Student: Which surface of the target does this nanobody cover? The target is an anti-sigma factor antagonist from an Acidimicrobiia bacterium.

Target sequence: MEFSHDRSDETLVINASGRVDGSNASDFLDTLQGLFEPGDQQIILDLGGLEYISSAGLRVLLMAAQNLDKDNKSFSICSLTDSVSDVFRISGFDQIIKVFPTVDAAKQG

Starting nanobody: QVQLQESGGGLVQPGGSLRLSCAASGSISSFLIMGWYRQPPGKQREWVATILRTGFIMYADSVKGRFAISRDNAKNTVYLQMNDLKPEDTAVYYCNAYRPREESWGQGTQVTVSS

Tutor: A mostly helical face, with hydrophobic L58, L62, F93 and I96 bordered by polar R59, Q66, D69, K70, N72 and S91. The binder's CDR1 and CDR2 loops lie over the hydrophobic part, while CDR3 reaches from Q66 to N72. Numbering runs sequentially along each chain, without an antibody scheme. All structures and binding effects here are computed by a model, not measured.

Student: What is the expected outcome of the first round, L52Q/R53Y in the binder's CDR2?

Tutor: Probably much weaker binding, so the starting design remains the running best. Binder L52 rests against target L62, while R53 only grazes target Q95. The variant has no reliable pose. A polar amide may suit that hydrophobic spot poorly, but the two swaps cannot be separated.

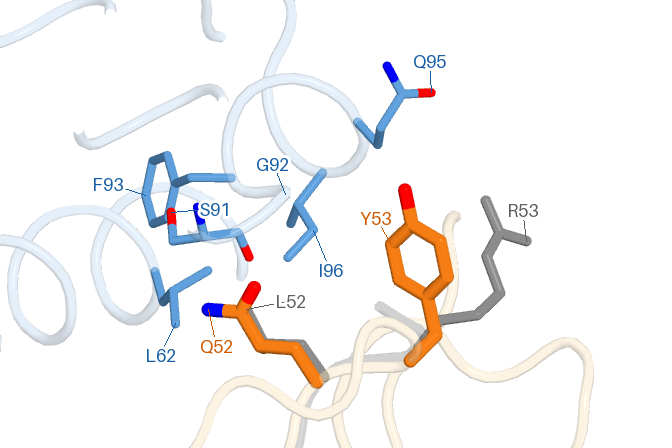
L52Q/R53Y near target L62, F93 and Q95, with old side chains gray, new ones orange and target residues blue. Only one of the repeated predictions is pictured each time, with dashes for its possible hydrogen bonds; some don't hold up in repeat predictions, and the text doesn't count them.

Student: Does E103T in CDR3 leave binding intact?

Tutor: Yes, predicted binding is essentially untouched, and the running best stands. Glutamate forms a salt bridge with target K70, whereas the short, neutral threonine makes no lasting contact. That bridge seems to contribute little here.

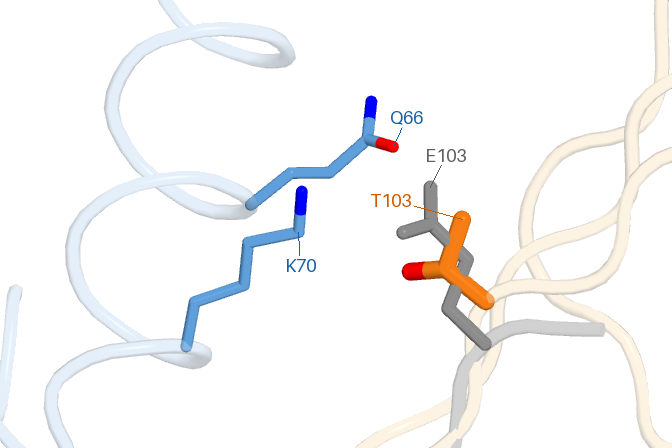
E103T beside target Q66 and K70.

Student: Does I33F/R101Q hurt binding?

Tutor: No, it is predicted to help, and this becomes the running best. In CDR1, isoleucine touches target L62, Q66 and I96, while phenylalanine settles on L62 alone. In CDR3, glutamine keeps arginine's hydrogen bonds to target D69 and N72 and adds more to D69, as suits an amide that both donates and accepts. Binder E103 also gains a hydrogen bond to target Q66. Either swap could be responsible.

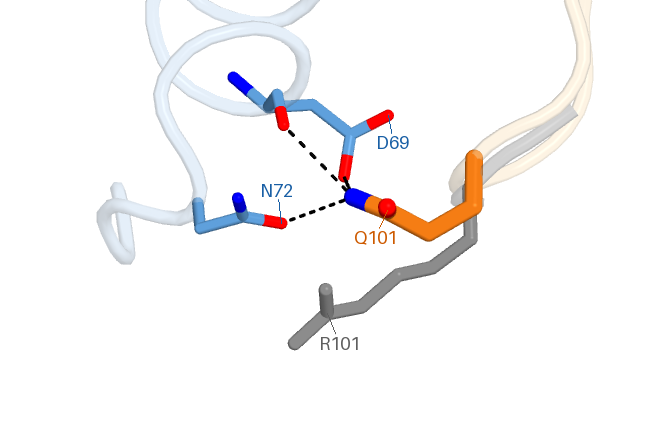
R101Q beside target D69 and N72.

Student: Is F56L/R99L predicted to strengthen or weaken binding?

Tutor: To weaken it greatly, so both are dropped. Binder F56 in CDR2 lies against target L58 and S91, and leucine reaches only S91. In CDR3, position 99 loses its faint touch on target D69. The missing ring is a plausible cause, though this pair does not isolate it.

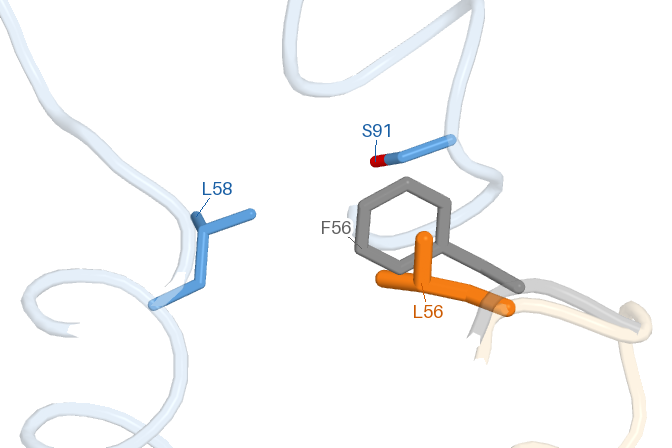
F56L beside target L58 and S91.

Student: How would you characterise the outcome of F33V?

Tutor: Impaired binding, by the prediction, so F33 stays. Valine still meets target L62, but binder E103 loses its hydrogen bond to target Q66. The larger ring may fill this space better and help seat the neighbouring loop.

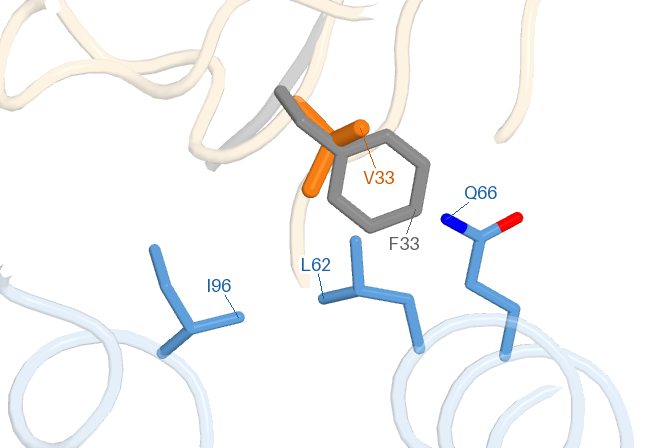
F33V near target L62, Q66 and I96.

Student: What should we expect from F56V?

Tutor: Probably far weaker binding, and it is not kept. Like leucine, valine holds on to target S91 and loses L58, and binder F33 picking up target Q66 does not compensate. This swap stands alone, which suggests that position 56 needs the broad surface of a ring.

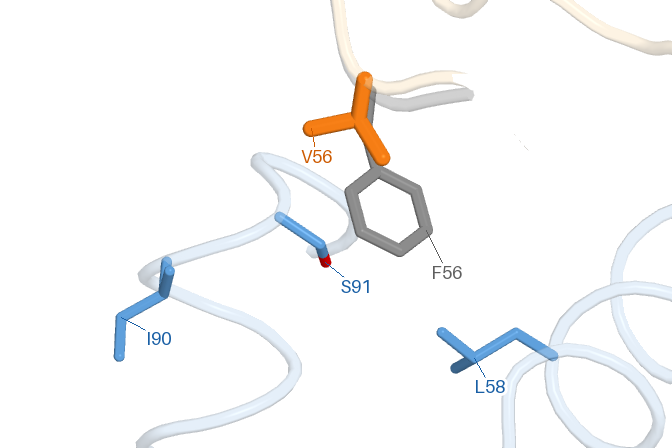
F56V near target L58, I90 and S91.

Student: Does binding survive L52I/E103Y intact?

Tutor: No, the prediction is weaker, and neither swap is kept. Isoleucine trades target L62 for F93 and I96. Tyrosine hydrogen-bonds to target Q66 and lies against it, but gives up the K70 salt bridge. Since that bridge was dispensable earlier, I suspect isoleucine's different branching, though tyrosine's bulk could also matter.

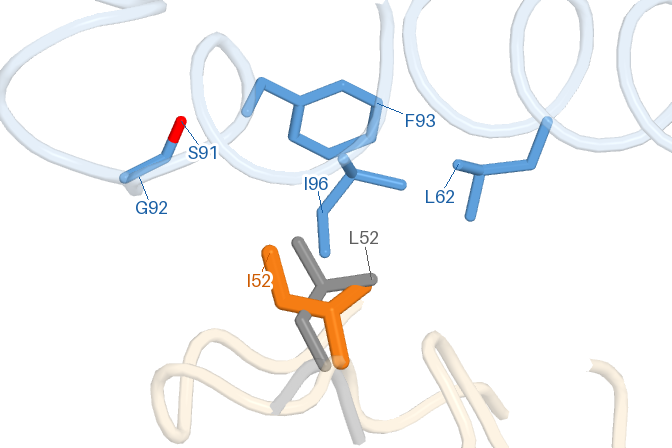
L52I near target L62, F93 and I96.

Student: Does N96H, in the binder's CDR3, harm binding?

Tutor: No, it helps in the model and gives a new running best. Asparagine has no stable contact, and histidine just brushes target Q66. Binder E103 now leans on Q66 too, while binder M58 leaves target R59. These small shifts hardly explain the gain, so histidine may act by shaping CDR3.

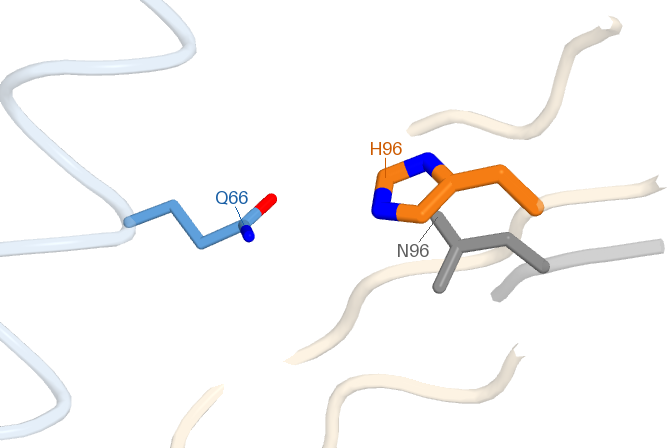
Binder N96H beside target Q66.

Student: Should M58Q/Q101H strengthen binding or weaken it?

Tutor: It is predicted to weaken it sharply, so the running best holds. Binder M58 in CDR2 lies on target S55 and L58, whereas glutamine hydrogen-bonds to S55 and rests on R59. Histidine at 101 retains only its backbone's bond to target D69, losing the others to D69 and N72. The new polar bonds apparently cannot repay the lost contacts, but the blame may lie with either swap.

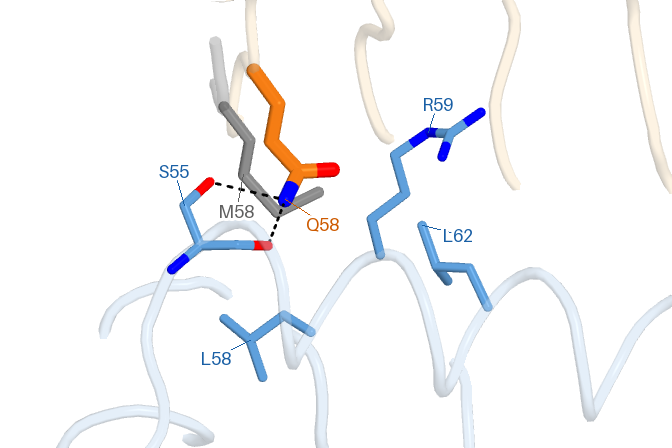
Binder M58Q near target S55, L58, R59 and L62.

Student: Characterise the outcome of L52G.

Tutor: Severely impaired binding is predicted, and L52 stays. In the running best, this leucine touches both L62 and F93 of the target. With glycine, no dependable pose emerges. Removing the side chain probably leaves a hydrophobic gap and loosens CDR2.

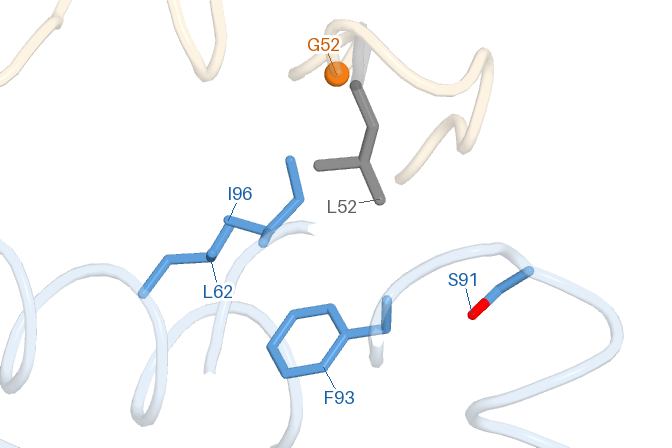
L52G near target L62, F93 and I96.

Student: What is the expected outcome of I57L/Q101K?

Tutor: Probably improved binding, and the pair joins the running best. Position 57 in CDR2 makes no persistent contact with either side chain. Lysine preserves hydrogen bonds to target D69 and N72, lies along D69 and adds a salt bridge to it. Elsewhere, binder W47 gains target S55, and binder M58 gains target R59 and L62. Charge pairing is the obvious candidate, but leucine could help indirectly.

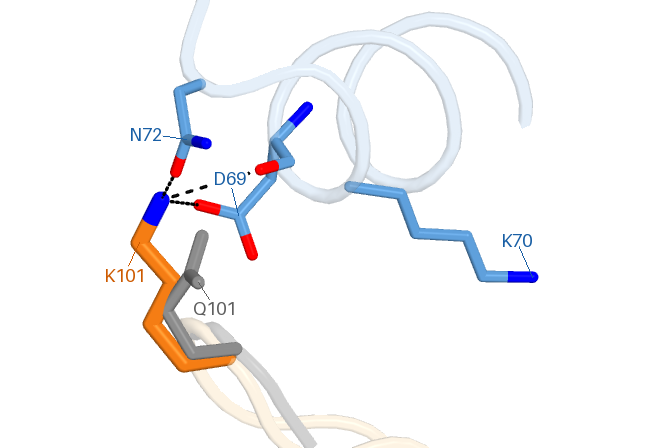
Q101K near target D69, K70 and N72.

Student: Does L52F leave binding intact?

Tutor: No, predicted binding falls steeply, and the swap is discarded. Leucine's fit against target L62 and F93 gives way to no trustworthy pose at all. Phenylalanine is hydrophobic too, so its size or shape is the likely problem.

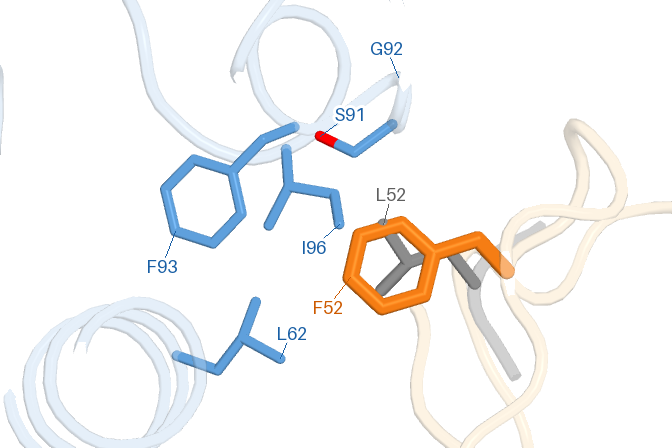
L52F near target L62, F93 and I96.

Student: Does F33I/H96Y hurt binding?

Tutor: Yes, badly in the prediction, so the running best is unchanged. The nanobody adopts a different pose. Position 33 moves from target L62 to S91, and binder position 96 leaves target Q66 to lie against I90 and hydrogen-bond to its backbone. Those new contacts belong to a displaced binder and say little about the original fit.

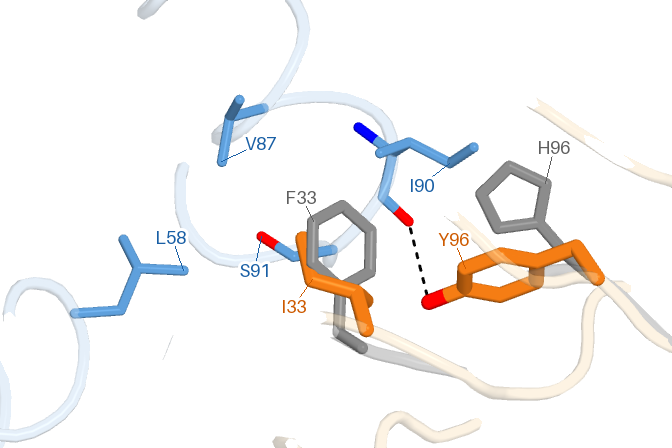
F33I/H96Y near target L58, V87, I90 and S91, with the old binder laid onto the new pose.

Student: Is L52M/P100A predicted to strengthen or weaken binding?

Tutor: To weaken it considerably, so neither is retained. Methionine keeps target L62 and F93 and adds I96, while CDR3 position 100 skims target D69 as before. Contacts shift nearby, with binder T54 losing target Q95 and binder M58 losing target R59 and L62. Flexible methionine may disturb CDR2, or losing proline may slacken CDR3.

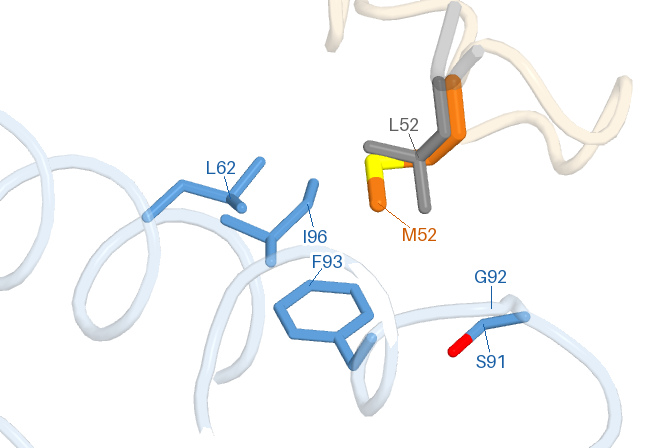
L52M near target L62, F93 and I96.

Student: How would you describe the outcome of F33I/P100K?

Tutor: Much poorer predicted binding, and both are set aside. Isoleucine still touches target L62, and lysine makes fuller contact with target D69 than proline does, though without a salt bridge. The binder's framework Y37 loses a hydrogen bond to target R59. The contacts explain little, but losing the ring, proline's rigidity or both could be costly.

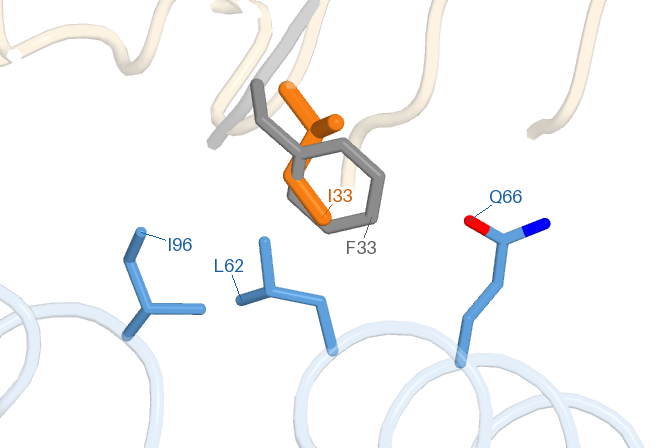
F33I near target L62, Q66 and I96.

Student: And what is expected of F33N/P100K?

Tutor: Probably a large loss, leaving the running best in place. Asparagine exchanges the hydrophobic contact with target L62 for a hydrogen bond to Q66. Lysine at 100 only grazes target D69, and binder Y98 and K101 both lose some of their hold on it. A small polar residue seems a poor partner for L62, although P100K clouds the comparison.

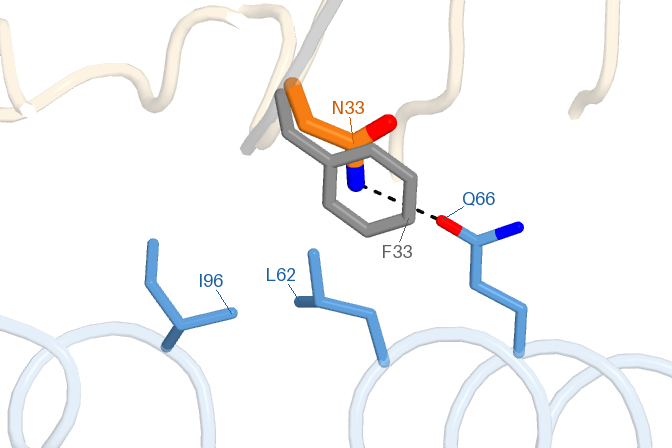
F33N near target L62, Q66 and I96.

Student: Does H96Y/R99Y leave binding intact?

Tutor: No, it is predicted to impair it heavily and is not adopted. The faint touches of binder H96 on target Q66 and binder R99 on target D69 vanish, and neither tyrosine finds a steady partner. Binder E103 also loses its hydrogen bond to Q66, and L52 slips off target F93. Two bulky rings may distort CDR3 and shift the whole binder.

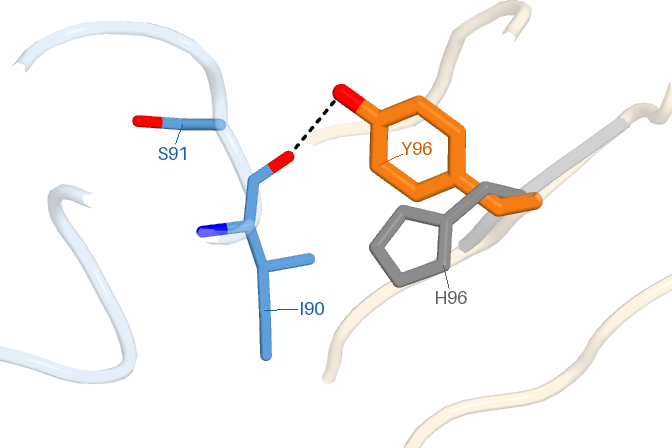
Binder H96Y with target I90 and S91, the old binder laid onto the new pose.

Student: Does T54S/F56L in CDR2 hurt binding?

Tutor: Yes, the predicted damage is large, so both are rejected. Serine keeps threonine's hydrogen bond to the target S91 backbone and its contact with G92, but without the methyl group it loses Q95. Position 56 touches only S91 before and after, so the ring's apparent value may go beyond reaching target L58. Binder Y37, W47 and L52 each lose a contact too. The result fits the earlier swaps at 56, leaving serine's share uncertain.

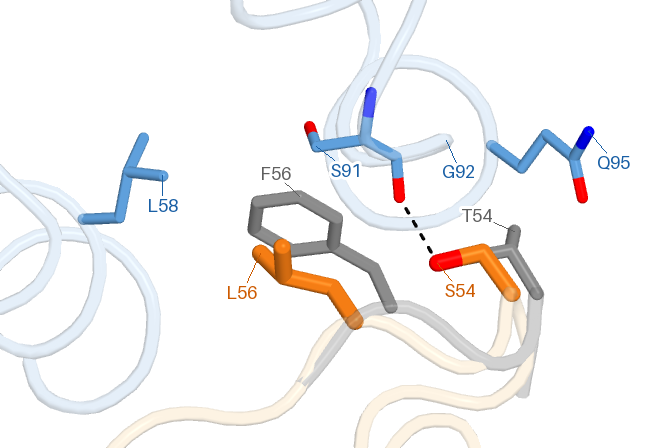
T54S/F56L near target L58, S91, G92 and Q95.

Student: Would H96K strengthen or weaken binding?

Tutor: It is predicted to weaken it greatly, so H96 stays. Lysine turns a light touch on target Q66 into a hydrogen bond, but three other binder residues lose contacts: Y37 with target R59, W47 with S55 and L52 with L62. A long, charged side chain here may unsettle the fit more than one bond can repay.

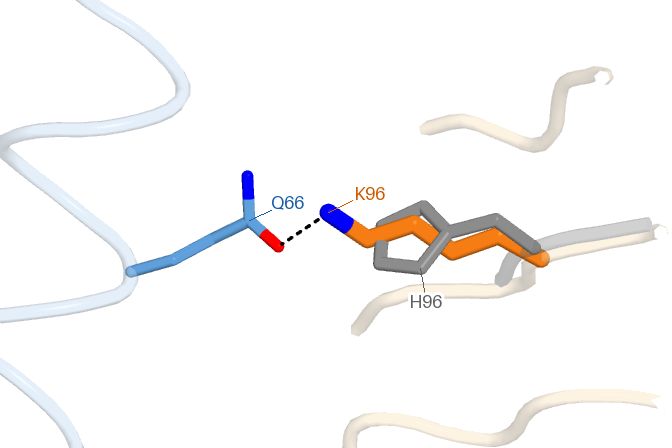
Binder H96K beside target Q66.

Student: Which design is best overall?

Tutor: The one carrying I33F/I57L/N96H/R101K. It has a confidently modelled interface and far better predicted binding than the start.

Final sequence: QVQLQESGGGLVQPGGSLRLSCAASGSISSFLFMGWYRQPPGKQREWVATILRTGFLMYADSVKGRFAISRDNAKNTVYLQMNDLKPEDTAVYYCHAYRPKEESWGQGTQVTVSS

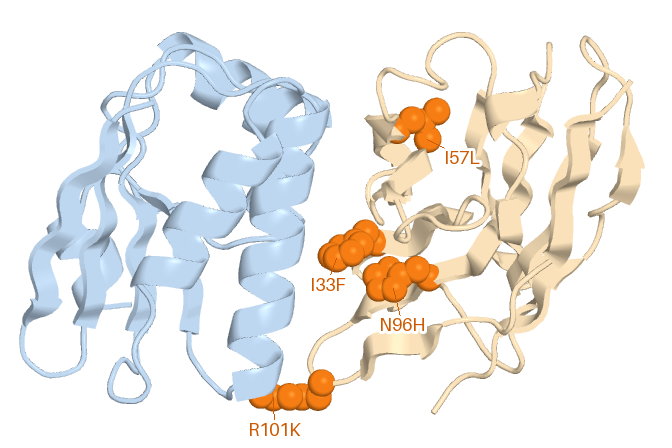
The whole final complex, with the target pale blue, the binder pale orange and side chains that differ from the start as orange spheres.

Student: So what does this target want from a binder?

Tutor: The predictions favor closely fitted hydrophobic side chains over target L62 and F93. That means leucine at binder position 52, where every replacement tried is in a poorer design, and phenylalanine at 33. Around target S91, they favor the ring of binder F56 alongside T54, which bonds to the target backbone. Binder M58 spans target S55 to L62, with framework Y37 and W47 meeting R59, though those two are never varied.

On the polar side, they favor hydrogen-bond donors for target D69 and N72. Binder Y98 bonds to D69, and K101 reaches both while pairing with D69's charge, although its benefit is never separated from I57L. Histidine is the preferred residue at binder position 96, while the salt bridge from E103 to target K70 looks optional.

They argue against shrinking the rings at 33 and 56, resizing 52, putting lysine or tyrosine at 96 and, less certainly, replacing P100. An added hydrogen bond is not predicted to help when it comes at the cost of the surrounding fit.